Editing a minibinder against Limosilactobacillus dihydrofolate reductase

Target sequence: MVKIAFIWAEDEAGWIGKDNDMPWHLSADLKHFKHLTSGHPVIMGKNTYLSLGRPLPKRTNIVVTRQTTPIEGVTLVNGVNALTDLLANYGEDEEVFIIGGAHLFASTMSLATVLYRTVVEGDHHGDVKMAPIDYRTWQKVAERHLQATESDPACTFEKWVLNVKQN

Starting binder, 66 residues: MTLEEYYRRQVRDLVRAFEGGLLTEAQAVREMNRIMDRFEAEMDDLELWFDLRKHFRKAVERMRRR

In silico complex, binder last:
């Protein structure tokens, strides 16, 4: 089974978005995202794609939508079942990244085996929360903390893997 | 001039022309896509990719409020 990873950023209150955008500026998180996802497929819902407005460069863009009209540079899949059928074509040594939004995270939670969570310091008063995750079934295997700068809040990059021994 | 300075100038000049009424929104979008196609062929800089697009999006939002 291909490794299916979630990658997202949330603040300490659990907010991941505000007004169809992110409520913070975080240069280091964009570099982190690029480092992890470049050369790998990224999977997103239609609203997340519309917020981007064009495909992310240097990677396969997969959009989960009922839309049948083609989008140049994008692979469309008609729902989560179609997504799992597509992903069956990937090898165990490959990694694909689900990048949001919240509804897609919720509907694909059972597929994920890796979490790349960025925790942004503070409450940035968003309007979209991350889908609930029961971290008791996950093991944090790495983290790296970055101090605040003049332009960027402090943040922590975390990697979690699915715990094979359930608690 | 660096490629970053070049592309920041291209988008700034496009926004200025659009806000000045020289282009319809459809024309400005078409020109922005042309700039981004060239950018993606020449650069691998995701932060700048987002910055350029945010600058243009804010101009569209400002013009729609008028």
């Amino acid at each position: 089974m291909v490794k299916i990873a979630f990658i997202w950023a949330e603040d300490e209150a659990g907010w991941i978005g505000k007004d169809n955008d992110m409520p913070w500026h975080l240069s280091a998180d964009l570099k982190h995202f690029k480092h992890l996802t470049s050369g790998h497929p990224v999977i997103m819902g239609k609203n997340t794609y519309l917020s981007l407005g064009r495909p992310l460069p240097k990677r396969t863009n997969i959009v989960v939508t009922r839309q049948t009209t083609p989008i140049e540079g994008v692979t469309l899949v008609n729902g989560v079942n179609a997504l799992t059928d597509l992903l069956a074509n990937y090898g165990e040594d490959e990694e694909v990244f689900i990048i949001g939004g919240a509804h897609l995270f919720a509907s694909t939670m059972s597929l994920a085996t890796v979490l790349y969570r960025t925790v942004v310091e503070g409450d940035h008063h968003g309007d979209v929360k991350m889908a609930p995750i029961d971290y008791r079934t996950w093991q944090k295997v790495a983290e790296r903390h970055l101090q605040a700068t003049e332009s960027d809040p402090a943040c922590t990059f975390e990697k979690w893997v699915l715990n094979v021994k359930q608690n | 001039m660096t490629l970053e300075e070049y592309y920041r100038r291209q988008v700034r000049d496009l926004v200025r022309a659009f806000e000045g009424g020289l282009l319809t929104e459809a024309q400005a979008v078409r020109e922005m896509n042309r700039i981004m196609d060239r950018f993606e062929a020449e650069m691998d800089d995701l932060e700048l990719w987002f910055d350029l697009r945010k600058h243009f999006r804010k101009a569209v939002e400002r013009m729609r409020r008028r």

The site on this dihydrofolate reductase is a hydrophobic patch (L30, F33, L52, P55, L56, P57) bordered by basic residues (K34, R54, K58, R59) and by D21, H25 and S27. Helix 3 of the binder covers the patch, helix 2 gathers around target R54, and the loop between them meets target K34. All structures and binding outcomes here are computed predictions, and none is measured.

1. The starting design is the current lead, and the first mutant changes D to N at position 44 and E to R at position 47. Predicted affinity falls sharply. In the lead, binder D44 forms a salt bridge and a backbone hydrogen bond with target K34, while binder E47 hydrogen-bonds to target S27 and rests against L30. The mutant cannot be placed reliably, so its contacts are unknown. Removing acids and adding a base plausibly suits this basic rim poorly.

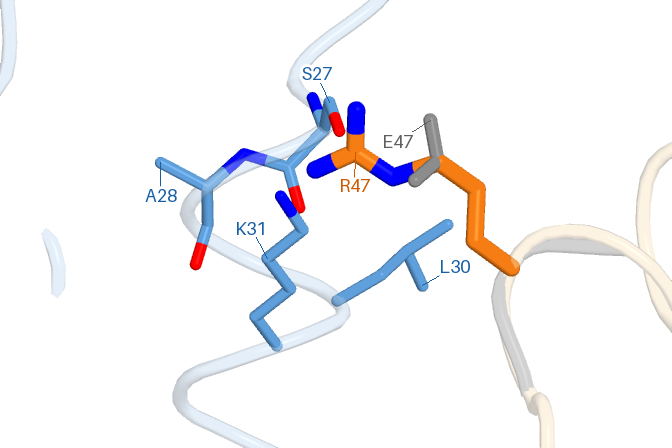
E to R at position 47, overlaid on the lead's pose near target S27, A28, L30 and K31, with the old side chain gray, the new one orange and target residues blue. The close-ups each come from a single predicted structure, whose polar contacts are dashed; the description keeps to bonds found in a majority of the models.

2. Changing N to K at position 33 and D to E at position 45 is predicted to impair binding severely. Binder N33 hydrogen-bonds to target R54, whereas binder D45 only grazes target K34. No dependable structure emerges. Repulsion between the new lysine and target R54 is a reasonable inference, although the loop edit may contribute.

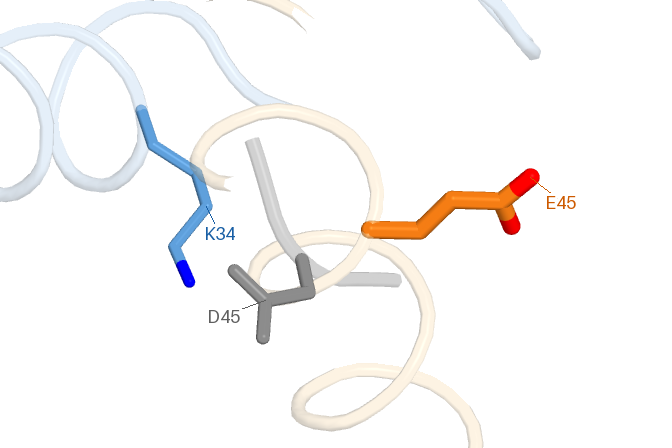
D to E at position 45, beside target K34.

3. This mutant combines D to A at position 37, L to R at position 46 and F to L at position 50. It is far less likely to bind, by the model, and its placement is uncertain. Alanine cannot keep the salt bridge from binder D37 to target R54. Arginine puts a charge where binder L46 lies against target F33, K34 and P57, and leucine offers less surface than binder F50 to target L30, L52 and L56. Any of these could be costly.

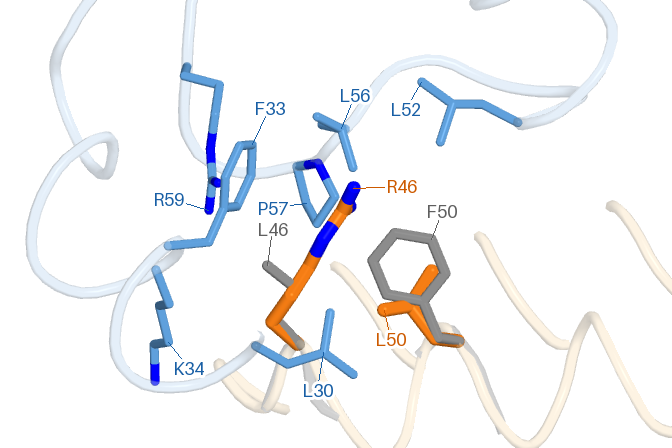
L to R at position 46 and F to L at position 50, overlaid on the lead's pose near target L30, F33, K34, L52 and L56.

4. With E to S at position 40 and W to M at position 49, predicted binding is greatly reduced. Serine still touches target P57 but replaces the salt bridge to target R54 with a hydrogen bond. The broad tryptophan ring spans target R54 through P57, whereas methionine reaches only P57. Elsewhere, binder N33 loses its hydrogen bond to target R54, and binder D44 shifts its salt bridge from target K34 to R59. Together the edits appear to loosen the hold on the target's R54 loop.

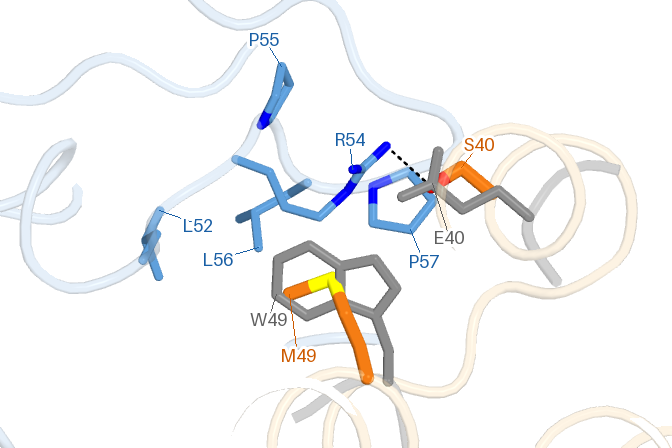
W to M at position 49 and E to S at position 40, with target L52 and R54 through P57.

5. The pairing of D to Y at position 37 with F to V at position 50 is predicted to be very damaging. The model settles on no clear complex. Tyrosine lacks the charge that pairs with target R54, and valine, short and a poor helix former, probably covers the target's leucines less well than phenylalanine.

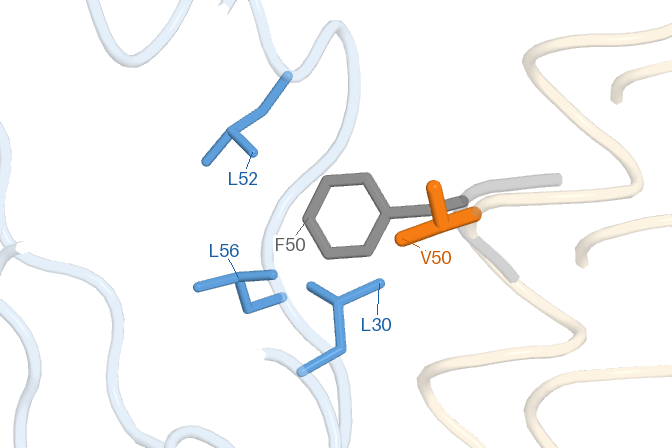
F to V at position 50, with target L30, L52 and L56.

6. Next come D to Q at position 44 and F to Y at position 50. Predicted affinity falls steeply, with no trustworthy pose to inspect. Glutamine gives up the charge that pairs with target K34, and tyrosine brings a hydroxyl toward leucine side chains that cannot hydrogen-bond to it. Either modest chemical change might account for the result.

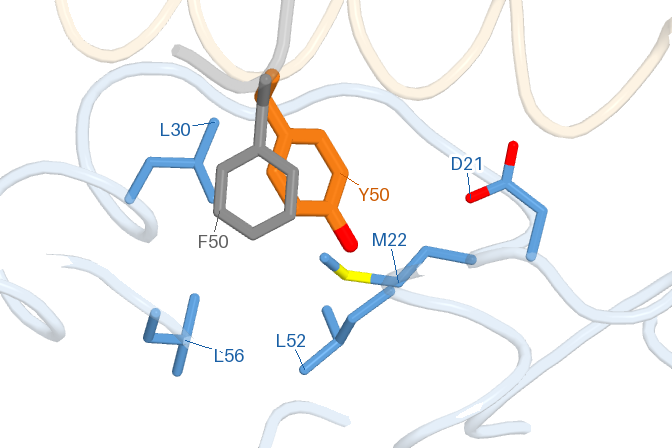
F to Y at position 50, with target D21, M22, L30, L52 and L56.

7. The edits are M to I at position 36, E to V at position 40 and R to I at position 57. Predicted binding is much reduced, and the new contacts cannot be assigned. In the lead, binder M36 leans on target R54, while binder E40 and R57 form salt bridges with target R54 and D21, respectively. The replacements cannot make those bridges, and their branching near the backbone may also weaken the helices.

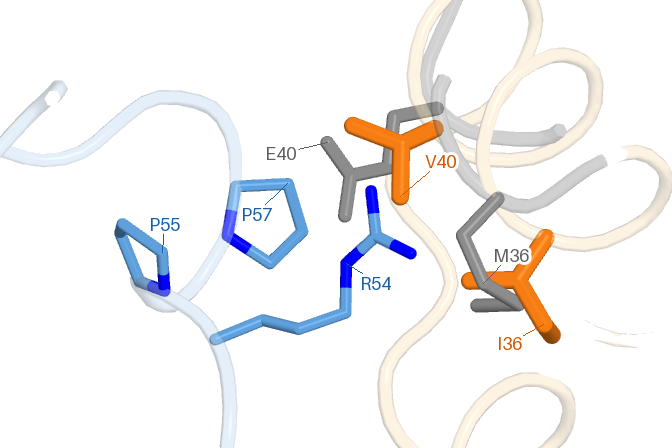
E to V at position 40 and M to I at position 36, with target R54, P55 and P57.

8. A mutant with W to F at position 49 and R to I at position 53 is less likely to bind, by the model. The smaller ring keeps target L56 and P57 but loses R54 and P55. Isoleucine removes a positive charge near target R54, but also the hydrogen bond from binder R53 to the backbone of target L52. Binder R57 gains a hydrogen bond to the backbone of target S51, yet the losses seem to outweigh the gains.

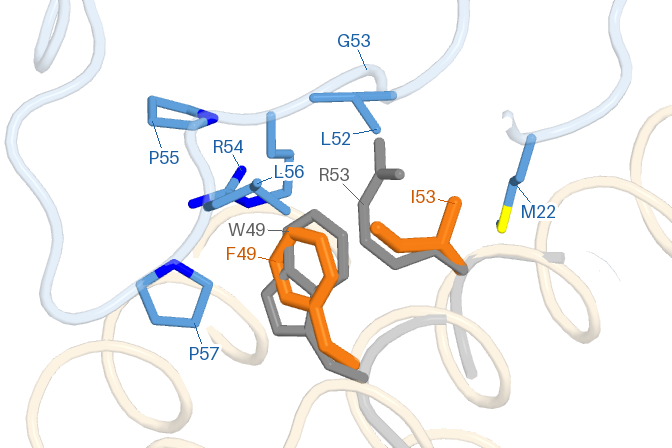
W to F at position 49 and R to I at position 53, with target M22 and L52 through P57.

9. Changing F to D at position 50 and R to K at position 57 is predicted to impair binding greatly. Aspartate touches target L30 but leaves L52 and L56, and lysine hydrogen-bonds to the backbone of target S51 in place of the salt bridge to target D21. A carboxylate among leucines probably pays heavily for shedding water, though the lost bridge may matter too.

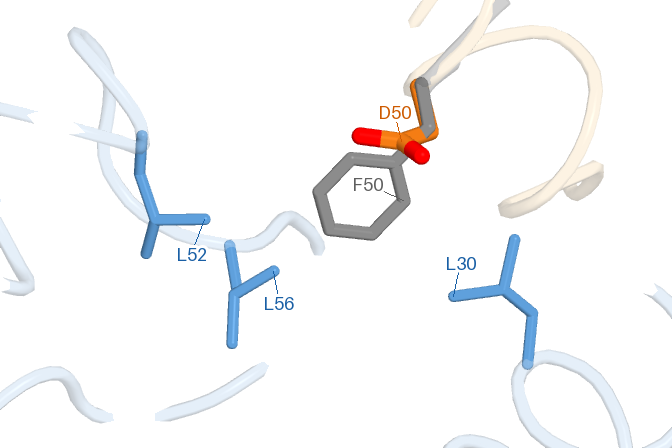
F to D at position 50, with target L30, L52 and L56.

10. With L to E at position 22 and F to M at position 50, predicted affinity rises. Binder position 22 lies in a loop and makes no lasting target contact with either side chain. Binder M50 rests on target L52, a narrower footprint than phenylalanine's. Binder R57 gains a hydrogen bond to the backbone of target S51, while binder L46 leaves target P57. A flexible hydrophobic side chain may let the helix settle better, but the contacts do not clearly explain the gain, and neither edit is tested alone. Both are carried forward as the current lead.

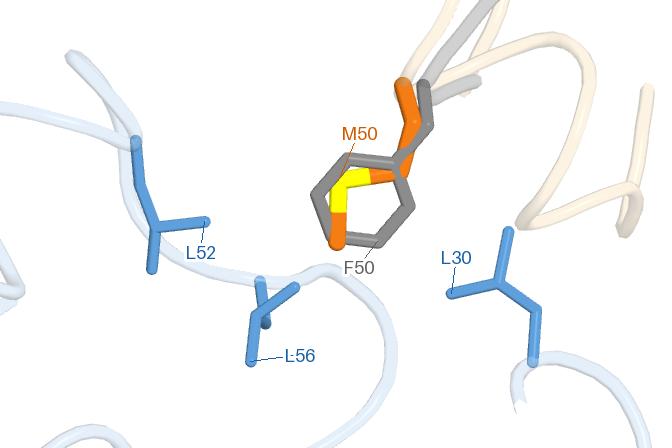
F to M at position 50, with target L30, L52 and L56.

11. Adding R to M at position 53, K to H at position 58 and R to A at position 65 is predicted to be advantageous. Methionine gives up arginine's hydrogen bonds to the backbone of target S51 and L52, and lies against target G53 and R54. Binder H58 hydrogen-bonds to target D21, where lysine has no stable contact, and binder W49 now reaches target L52. Binder position 65 stays off the interface. The new contacts and the lower positive charge facing a basic site may both help. This mutant becomes the current lead.

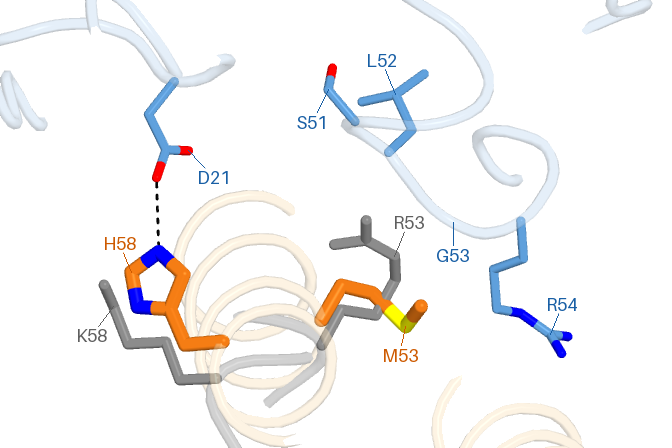
R to M at position 53 and K to H at position 58, with target D21 and S51 through R54.

12. This mutant carries D to Q at position 44, L to F at position 46 and M to L at position 53. Predicted affinity falls far below that of the current lead. Glutamine keeps the backbone hydrogen bond with target K34 but loses the salt bridge. Phenylalanine adds contact with target L30 and L56, while leucine loses target G53 and binder W49 loses target L52. The extra hydrophobic contact apparently fails to compensate, and the larger ring may itself fit poorly.

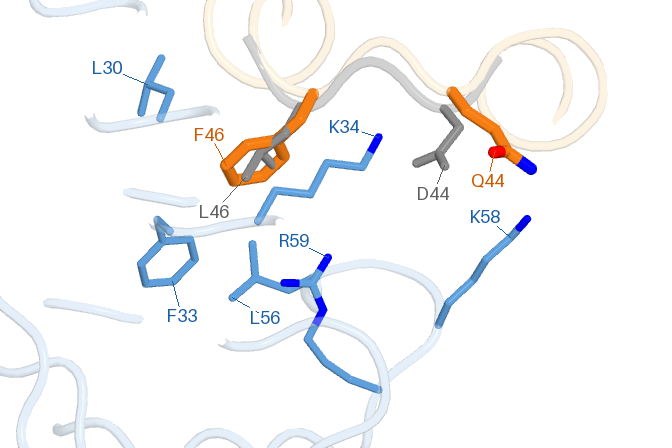
L to F at position 46 and D to Q at position 44, with target L30, F33, K34, L56, K58 and R59.

13. After L to Q at position 46 and D to E at position 51, predicted binding is reduced. Glutamine still lies against target F33 and K34 and adds a hydrogen bond to target R59. Binder position 51, previously without a stable contact, just brushes target H25. The contacts alone do not explain the decline, but a polar amide may be a poorer partner than leucine for target F33.

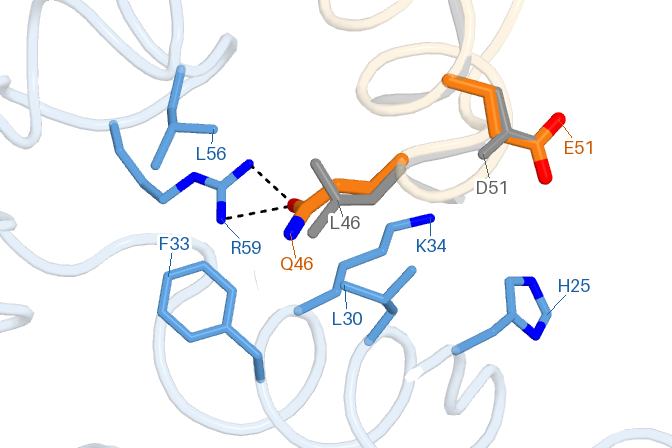
L to Q at position 46 and D to E at position 51, with target H25, F33, K34 and R59.

14. The combination of D to H at position 44, L to I at position 46 and E to L at position 47 is predicted to be highly damaging. No reliable arrangement is found. Histidine lacks the negative charge for target K34, isoleucine changes the shape presented to target F33, and leucine cannot make the hydrogen bonds that binder E47 forms with target H25 and S27 in the current lead.

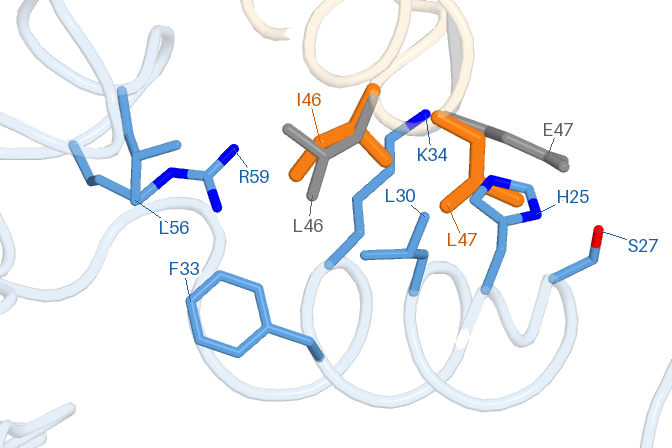
E to L at position 47 and L to I at position 46, overlaid on the lead's pose near target H25, S27, L30, F33 and K34.

15. With R to E at position 16 and A to R at position 17, predicted binding is essentially unchanged. Both positions lie in binder helix 1 and make no persistent target contact before or after, which probably explains the tolerance. The edits are not carried forward.

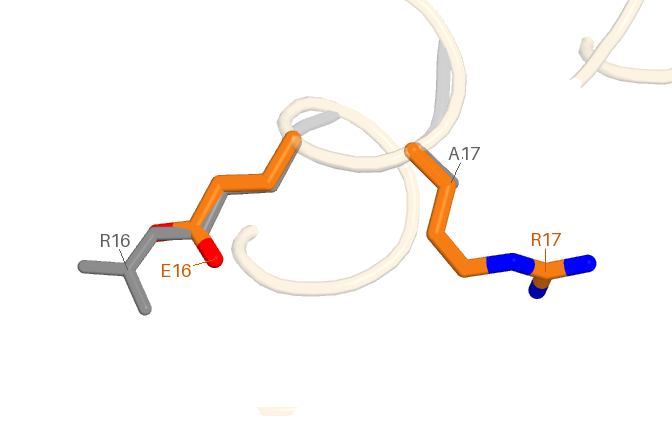
R to E at position 16 and A to R at position 17, with no target residue near enough to draw.

16. A mutant with L to M at position 46, E to D at position 47 and M to F at position 53 is much less likely to bind, by the model. Its pose is unresolved, so the reasons are tentative. Aspartate keeps the charge but may be too short to reach target H25 and S27. Phenylalanine may crowd target G53 and R54, and methionine may fit target F33 less well than leucine.

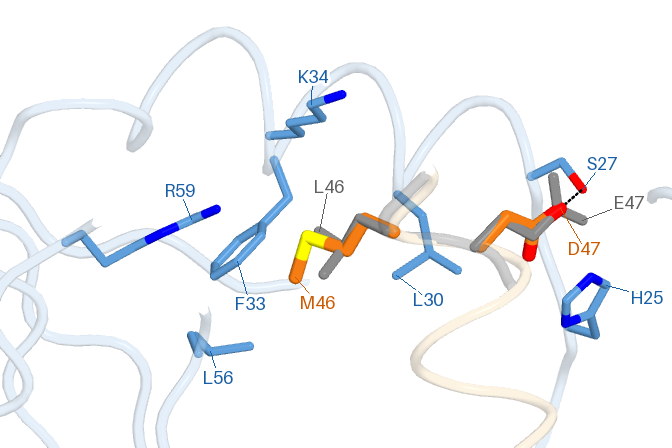
L to M at position 46 and E to D at position 47, with target H25, S27, L30, F33 and K34.

The best design overall is mutant 11, which differs from the start by E22, M50, M53, H58 and A65. Its predicted binding is greatly improved over the starting design, and its interface is modelled with confidence.

Final binder: MTLEEYYRRQVRDLVRAFEGGELTEAQAVREMNRIMDRFEAEMDDLELWMDLMKHFRHAVERMRAR

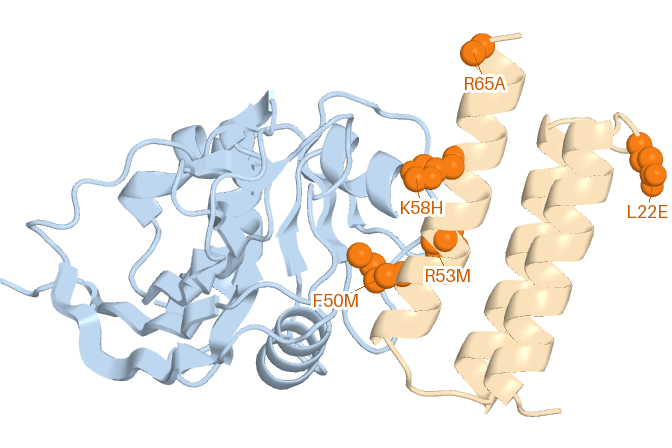
The final complex, with the target pale blue, the binder pale orange and side chains that differ from the start shown as orange spheres.

Against this target, the predictions favor a hydrophobic center with a largely acidic border. In the center, binder L46 meets target F33 and K34, and the large ring of binder W49 covers target L52 and R54 through P57. Flexible methionines serve at binder position 50, against target L30 and L52, and at position 53, against target G53 and R54. At the border, binder D37 and E40 pair with target R54, supported by binder N33 and M36. Binder D44 pairs with target K34, binder E47 hydrogen-bonds to target H25 and S27, and binder R57 and H58 engage target D21.

The predictions disfavor mutants that remove those acids, shorten binder E47, shrink binder W49, or put charged or polar groups at binder positions 46 and 50. Hydrophobicity alone does not appear sufficient, since other nonpolar residues at positions 46, 50 and 53 also occur in mutants with lower predicted affinity. Every mutant combines edits, so these preferences are inferred from combinations and remain unproven for any single position.